Antibody mutations at the surface of a Desulfovibrio thermonuclease family protein

The target was a thermonuclease family protein from Desulfovibrio: MQVRGLRDGVTRSVRVYGVDCPELRQPFGPEARAVTETLLRGRVVQVIPTASRRSYRREVAGVVLLDDMIVLQDALVSAGLAWVDNRFCRLAVCDLWRQHQADARMARRGLWAAENPVPPWQWRKMRRHARAGTREPAATGEAPQKRKMNR

The starting antibody Fv, numbered sequentially along its heavy (H:) and light (L:) chains, was: VH: EVQLVESGGGLVQPGGSLRLSCVASGFNLSRSTMNWVRQAPGKGLEWLSYITNGEGYTYYADSVKGRFTISRDNAKNSMYLQMNSLRAEDTAVYYCVRHRIYSPSKPHLSDTFSWGQGTLVTVSS VL: DIVMTQSPLSLPVTPGEPASISCRSSQSLEIFFKNYLDWYLQKPGQSPQLLIYLASKRSSGVPDRFSGSGSGTDFTLKISRVEAEDVGVYYCMQYYDGYTFGQGTRLEIK

In silico complex, binder last:
């Protein structure tokens, strides 16, 4: 996610802290992107940094607040359009997002309507293996990880 | 009414093992973050470990990482602490603690943390 | 790791007088105007009991003589008029990133 500073005009890369959306080619990927774009459109974006450490390319990981009212992570998780990534999500706000993820799953919202949804980090791993083996991921048909991809 | 009841404490020799249990009632244990906290005699409170709601990811303080394992059994509404390689400094009262996550849909609930009565673990030669 | 520092560590108080306990964190505990800081009282021989959550909100059944204030890194628990039943050890705890307790403040009647 890239944002431009209103005062300085500098474009900054922002990593959305603690959650992971489906990839664009993954089920619900286009929906997650479309909802994210709709939420960002015409709103003031505030990024609350979660650590001073940055990835290469000057990326800042943060909690994304829109118009001082909407937390992007919470909106996406509640809609069933993102996963809480418990490997990295350790702040107190993550507890609420885990609860909202559980609610979205129980209500079968978005990606949770699938019987065995595949997390984006697992999808990316499966896609790397398929490229290494000179195969593209099919919507169906791969061995043991396929049950998550077929959903 | 929320209740947390710890059990499994007792006397054990250094290097030994012990398993603590916490039985919850009045709430679904898997929908809260559950914690183990200890207090050595005459000392302050020390957080040890927690297990998150939902999928149950676990976290440990450095003082116990690699020796203690938190787990839960949702069917029994119970949480456990497996303690291995016990040392004299592990002597303490061990508390089971529920962290109820603040929710916008229930903003007036005031019971964010609930504590059990504690169970004593004594590690002595 | 977030370090919590309480002051004073020992607090003798005359009954009926006010008391004040300070808690300072090594980093801000605030996101979205919520401060992830609790206050506990541990009476002799008992489990800790929650007094204040989210820095300023009283737990159910806690008398209004207890109040919490502060934000970011500096927090205060105040007791407007100390009573004999208030004797015990007071702890602050952060739950912004993991969980960390202060050292405790022993309140005693002198």
């Amino acid at each position: 996610m890239q944002v431009r500073g209103l005062r300085d005009g500098v474009t900054r890369s922002v990593r959305v802290y603690g959650v992971d959306c489906p990839e664009l080619r993954q089920p619900f990927g286009p929906e997650a992107r479309a909802v994210t774009e709709t939420l960002l459109r015409g709103r003031v974006v505030q990024v609350i940094p979660t650590a001073s450490r940055r990835s290469y390319r000057r990326e800042v990981a943060g909690v994304v607040l829109l118009d001082d009212m909407i937390v992007l992570q919470d909106a996406l998780v509640s809609a069933g359009l993102a996963w809480v990534d418990n490997r990295f999500c350790r702040l107190a706000v993550c507890d609420l997002w885990r609860q909202h993820q559980a609610d979205a799953r129980m209500a079968r919202r978005g990606l949770w309507a699938a019987e065995n949804p595949v997390p984006p980090w697992q999808w990316r791993k499966m896609r790397r293996h398929a490229r290494a083996g000179t195969r593209e991921p099919a919507a169906t048909g791969e061995a043991p990880q396929k049950r998550k991809m077929n959903r | 009414e929320v209740q947390l009841v710890e059990s499994g404490g007792g006397l054990v020799q250094p290097g030994g093992s012990l398993r603590l249990s916490c039985v919850a009632s009045g709430f679904n244990l898997s929908r809260s973050t559950m914690n183990w906290v200890r207090q050595a005699p005459g000392k302050g409170l020390e957080w040890l470990s927690y297990i998150t709601n939902g999928e149950g990811y676990t976290y440990y303080a450095d003082s116990v990482k690699g020796r203690f394992t938190i787990s839960r059994d949702n069917a029994k509404n119970s949480m456990y602490l497996q303690m291995n390689s016990l040392r004299a400094e592990d002597t303490a009262v061990y508390y089971c603690v529920r962290h109820r996550i603040y929710s916008p849909s229930k903003p007036h609930l005031s019971d964010t943390f609930s504590w059990g009565q504690g169970t004593l673990v004594t590690v002595s030669s | 790791d977030i370090v919590m520092t309480q002051s004073p560590l020992s607090l003798p108080v005359t009954p009926g007088e006010p008391a004040s306990i300070s808690c300072r964190s090594s980093q801000s505990l605030e996101i979205f105007f919520k401060n992830y800081l609790d206050w506990y009282l541990q009476k002799p021989g008992q489990s800790p009991q929650l007094l204040i959550y989210l820095a300023s909100k009283r737990s159910s059944g806690v008398p209004d003589r207890f109040s919490g204030s502060g934000s970011g890194t500096d927090f205060t628990l105040k007791i407007s008029r100390v009573e004999a039943e208030d004797v015990g050890v007071y702890y602050c705890m952060q739950y912004y990133d993991g969980y960390t307790f202060g050292q405790g403040t022993r309140l005693e009647i002198k």

However plausible, all structures and binding effects described here were predicted, not measured.

H:I101D with L:Y96G gave weaker predicted binding than the starting Fv, which served as the working design. H:Ile101 in CDR-H3 had rested against target Asp95, while L:Tyr96 in CDR-L3 had contacted Leu91 and made a backbone-to-backbone hydrogen bond with Ala92. The mutant could not be placed reliably on the target. A carboxylate beside Asp95 may have been repelled, and glycine removed the ring from Leu91, but the two effects were not separated.

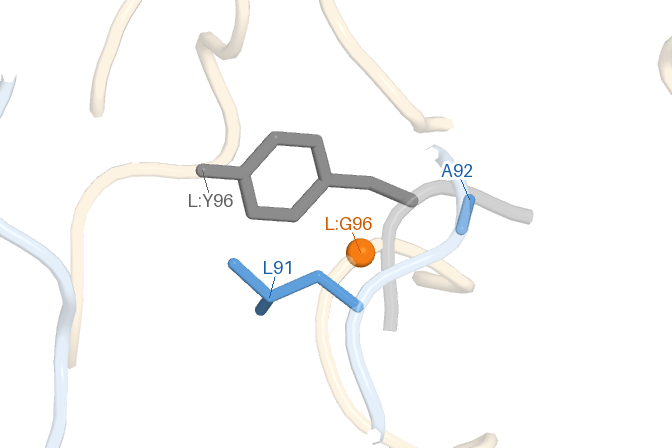
L:Y96G near target Leu91 and Ala92, with the old side chain in gray, the new in orange and target residues in blue. Throughout, dashed lines are the polar contacts of just the one model drawn; some don't hold up in repeat predictions, and the text doesn't count them.

Upon H:E55N, the complex was predicted to form less readily. H:Glu55 in CDR-H2 had only grazed target Asn86, Gln101 and Arg105, and the mutant had no dependable bound arrangement. Even a loosely placed negative charge near Arg105 may have been useful, and the neutral amide gave it up.

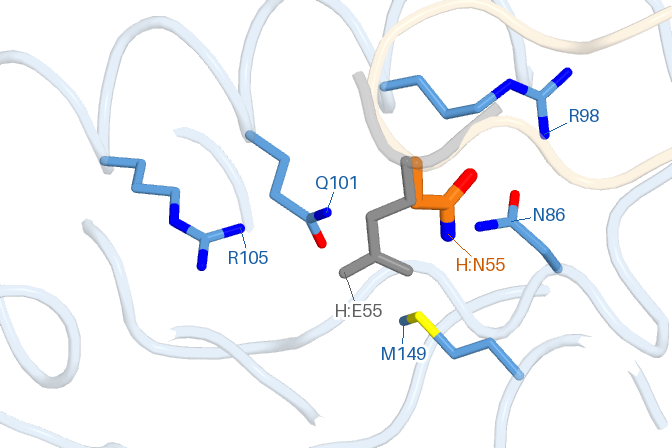
H:E55N with target Asn86, Arg98, Gln101, Arg105 and Met149.

Carrying H:R31E and H:Y59L, the antibody was expected to bind less readily. H:Arg31 in CDR-H1 had formed a salt bridge with target Asp103, and H:Tyr59 in CDR-H2 had hydrogen-bonded to the Asn86 backbone while lying against Arg90. The mutant's placement was uncertain. Charge reversal opposite Asp103 and loss of the tyrosine's ring and hydroxyl were both plausible causes.

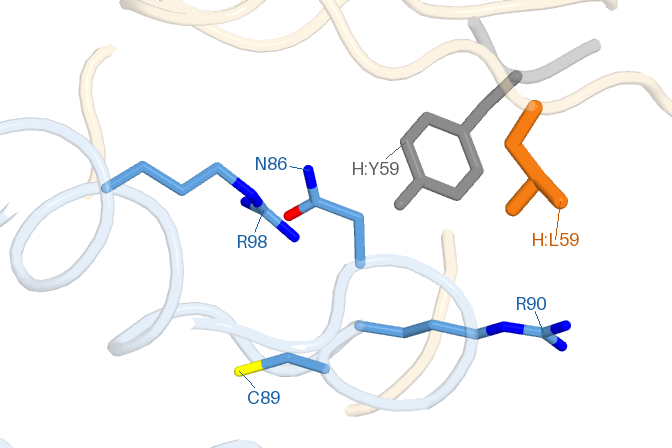
H:Y59L with target Asn86, Cys89, Arg90 and Arg98.

H:P104M together with L:D97A destabilized the modelled complex. H:Pro104 in CDR-H3 had merely brushed target Leu96, whereas L:Asp97 in CDR-L3 had leaned on Leu91. No trustworthy binding geometry emerged. Replacing proline may have loosened the loop, or alanine may have cost a useful charge near target Arg90.

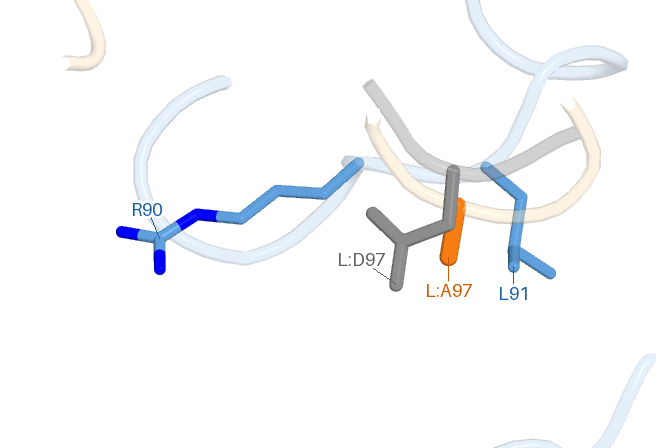
L:D97A with target Arg90 and Leu91.

H:I101M with L:F32L was a predicted loss for binding. H:Ile101 had met target Asp95, and L:Phe32 in CDR-L1 had covered a hydrophobic patch formed by Ile48, Val63, Leu65 and Val71 on the target's strands. Both replacements stayed nonpolar, methionine being more flexible and leucine smaller. With no reliable model of the complex, neither could be singled out.

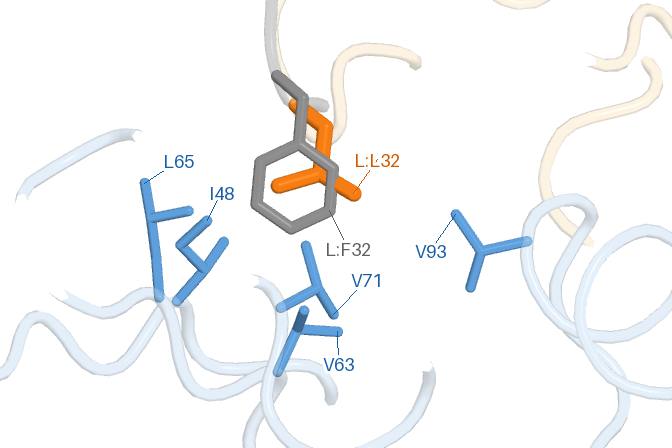
L:F32L with target Ile48, Val63, Leu65, Val71 and Val93.

Against the working design, H:I101Q alone was computed to be weaker. Glutamine could in principle have donated a hydrogen bond to target Asp95, but no convincing bound structure appeared. Every replacement at this position so far had lacked isoleucine's β-branch, suggesting that a compact, branched, nonpolar side chain suited it.

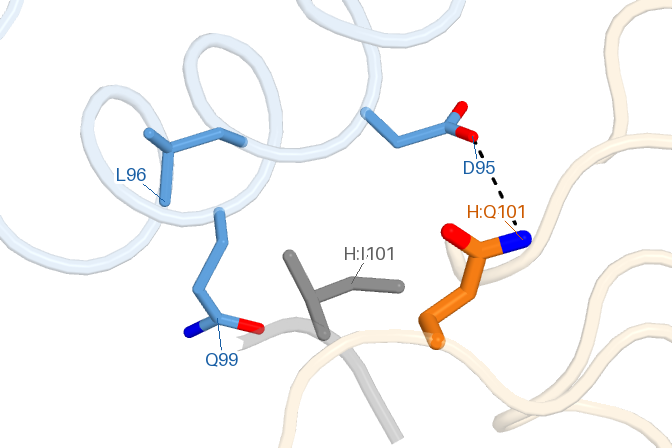
H:I101Q with target Asp95, Leu96 and Gln99.

Upon H:N53Q and H:Y102L, predicted complex formation was less favorable. H:Asn53 in CDR-H2 had sat against target Arg98, and H:Tyr102 in CDR-H3 had lightly touched Leu96 and Gln99. The mutant's position on the target was unresolved. The longer amide may have fitted poorly, or the tyrosine may have supported its loop, but the contacts did not decide the matter.

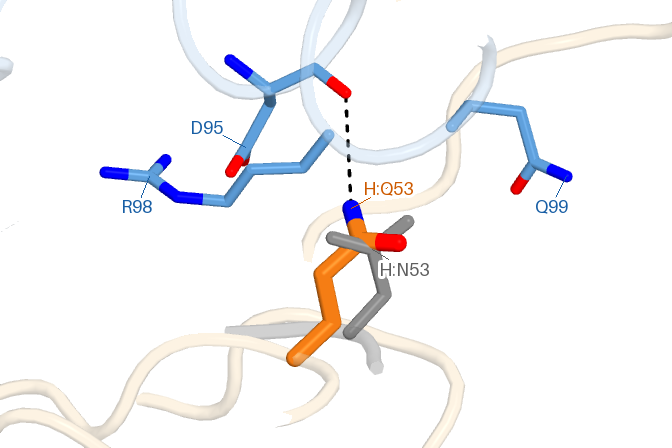
H:N53Q with target Asp95, Arg98 and Gln99.

With L:Y36M, the antibody was predicted to engage the target less readily. L:Tyr36 in CDR-L1 had lain against Ala92 of the target helix, and the methionine variant could not be positioned with confidence. A flat, rigid ring probably covered this small residue better than a flexible chain could.

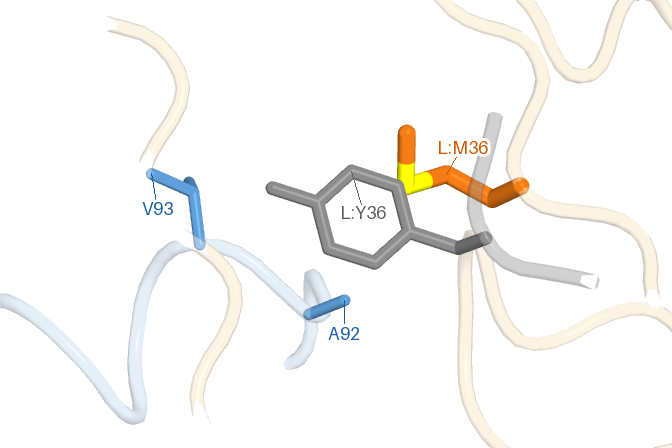
L:Y36M with target Ala92 and Val93.

H:E55D stabilized the modelled complex and became the working design. Where glutamate had made only glancing contacts, H:Asp55 hydrogen-bonded to target Asn86 and formed a salt bridge with Arg105. Asparagine, of similar length but neutral, had fared worse. The site therefore appeared to favor both a negative charge and a short side chain to hold it in place.

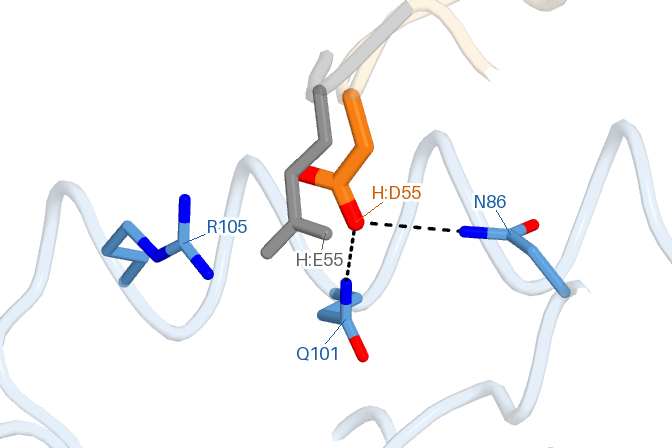
H:E55D with target Asn86, Gln101 and Arg105.

H:I101V with L:D97E was a predicted gain for binding, and both mutations were kept. H:Val101 preserved the β-branch and the contact with target Asp95. L:Asp97, which in the working design had formed a salt bridge with Arg90 and touched Leu91, gave way to a glutamate that lay against both without the bridge. Meanwhile H:Tyr50 acquired a hydrogen bond to Arg90. This exchange did not clearly explain the gain, and neither mutation could be credited alone.

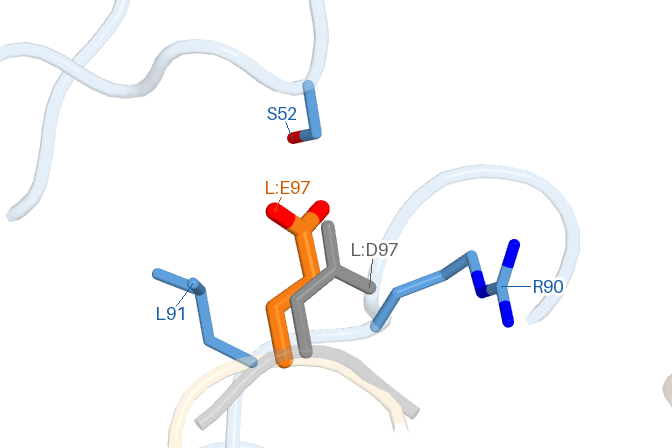
L:D97E with target Ser52, Arg90 and Leu91.

Compared with this working design, H:T52S with H:P104D had weaker predicted binding. H:Thr52 in CDR-H2 had pressed against target Arg98, which serine scarcely reached, and the hydrogen bond from H:Tyr50 to Arg90 disappeared. Neither proline nor aspartate at H:104 made a lasting target contact. Loss of the threonine methyl group was a plausible cause, although a change in CDR-H3 shape could not be excluded.

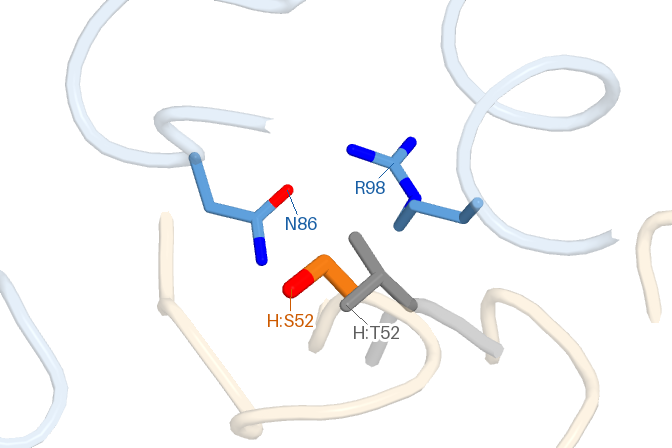
H:T52S with target Asn86 and Arg98.

Upon H:G54Q and L:F32L, the complex was predicted to form more readily, and the pair entered the working design. H:Gly54 in CDR-H2 had made no stable contact, whereas glutamine hydrogen-bonded to target Gln99 and rested on Ala102. L:Leu32 still covered Ile48, Val63, Leu65 and Val71, but lost the contact that phenylalanine had by then made with Val93. The H:Tyr50 bond to Arg90 was also lost. The added reach toward the helix may have outweighed these losses, and leucine, earlier part of an unfavorable pair, was at least tolerated here.

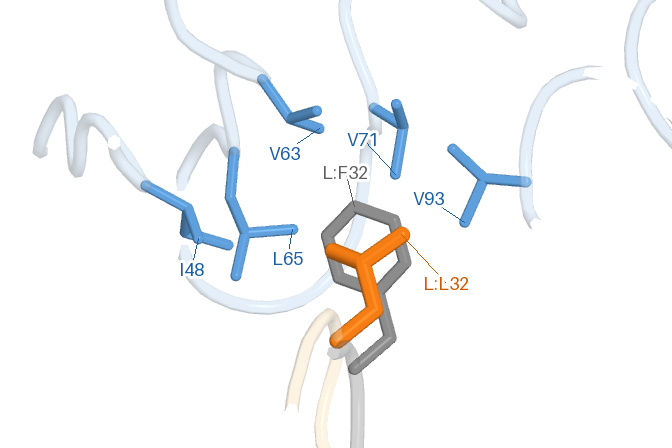
L:F32L with target Ile48, Val63, Leu65, Val71 and Val93.

Bearing H:N53L and L:Y99R, the antibody was expected to bind more readily, and both were carried forward. In the working design, H:Asn53 had contacted target Asp95 and Arg98, hydrogen-bonding to the backbone of the former and to the latter. Leucine surrendered those bonds and nestled against Arg98 and Gln99. L:Arg99 in CDR-L3 just reached Asp95, where tyrosine had made no persistent contact. In addition, H:Arg31 regained its salt bridge with Asp103, and H:His99 settled against Asp95. Nonpolar contact along the target's long side chains and a positive charge near Asp95 may each have helped.

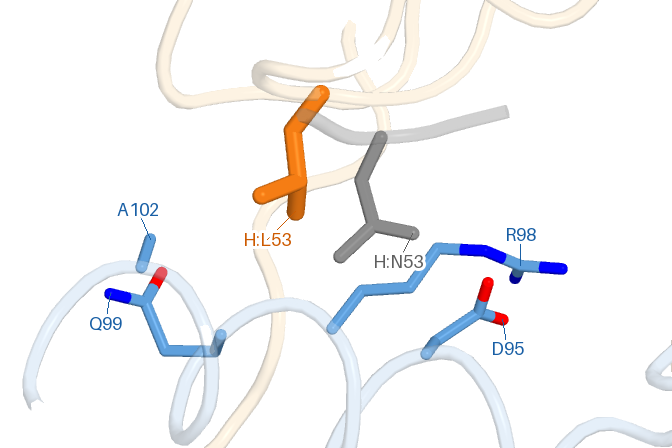
H:N53L with target Asp95, Arg98, Gln99 and Ala102.

L:F33Y left the predicted stability of the complex about unchanged and was not adopted. L:Phe33 in CDR-L1 had no regular partner on the target, while tyrosine touched target Asp68 and hydrogen-bonded to it. The new bond may only have repaid the cost of displacing water from the two polar groups.

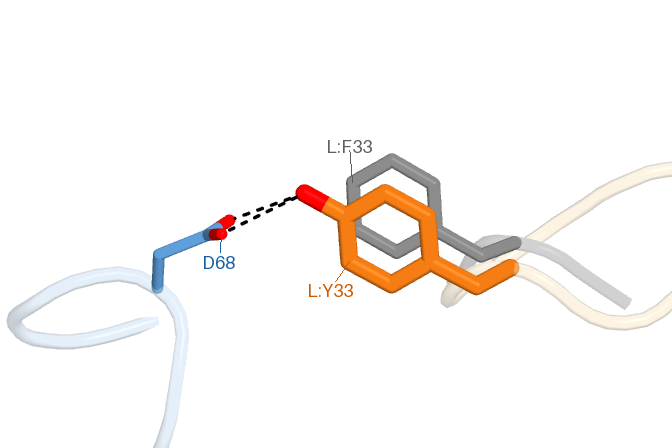
L:F33Y with target Asp68.

H:N28T with L:F33Y was roughly binding-neutral in the prediction, and the working design stayed as it was. L:Tyr33 again bonded to target Asp68, while neither asparagine nor threonine at H:28 in CDR-H1 engaged the target steadily. Since L:F33Y alone had behaved alike, H:N28T appeared to contribute little.

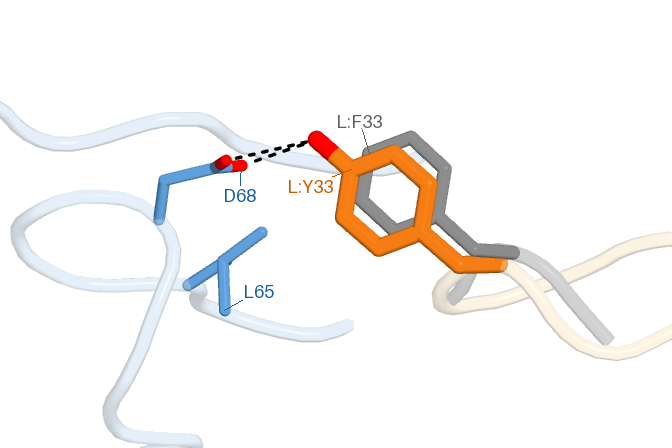
L:F33Y with target Leu65 and Asp68.

The best design overall combined H:N53L, H:G54Q, H:E55D, H:I101V, L:F32L, L:D97E and L:Y99R. Its predicted binding was far better than that of the starting Fv, and its interface was modelled with confidence. Its sequence was: VH: EVQLVESGGGLVQPGGSLRLSCVASGFNLSRSTMNWVRQAPGKGLEWLSYITLQDGYTYYADSVKGRFTISRDNAKNSMYLQMNSLRAEDTAVYYCVRHRVYSPSKPHLSDTFSWGQGTLVTVSS VL: DIVMTQSPLSLPVTPGEPASISCRSSQSLEILFKNYLDWYLQKPGQSPQLLIYLASKRSSGVPDRFSGSGSGTDFTLKISRVEAEDVGVYYCMQYYEGRTFGQGTRLEIK

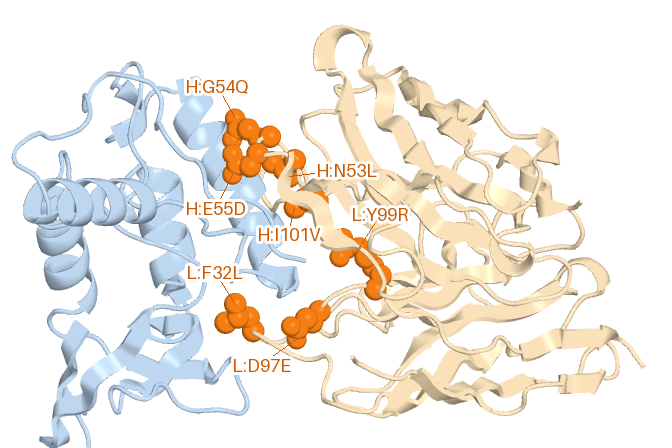
The whole final complex, with the target in pale blue, the antibody in pale orange and side chains that differ from the start as orange spheres.

Along the target helix, the predictions favored complementary charges and close packing. The clearest single preference was for a short acidic residue, H:Asp55, which in the final model paired with Arg105 and hydrogen-bonded to Asn86 and Gln101. H:Arg31 supplied the positive partner for Asp103. H:Thr52 and nonpolar H:Leu53 lay against Arg98, the leucine also reaching Gln99, while H:Gln54 rested on Ala102. H:His99 and the compact, β-branched H:Val101 met Asp95.

On the neighboring loops and the start of the helix, the favored design kept tyrosines: H:Tyr57 against Asn86, Arg87 and Met149, H:Tyr59 against Arg90, L:Tyr36 against Ala92, and L:Tyr96 against Leu91 with its backbone bonded to Ala92. Acidic L:Glu97 lay beside Arg90 and Leu91. The strand patch suited hydrophobic residues, with L:Ile31 on Ile48 and L:Leu32 across Ile48, Val63, Leu65 and Val71.

The predictions argued against asparagine at H:55, glutamine at H:101 and methionine at L:36. Less certainly, because they were tested only in pairs, they disfavored acids facing Asp95 or Asp103, methionine at H:101, replacement of H:Pro104 or H:Tyr102, and trimming of H:Thr52, H:Tyr59, L:Tyr96 or the acid at L:97. An extra hydrogen bond to Asp68 brought no clear predicted benefit.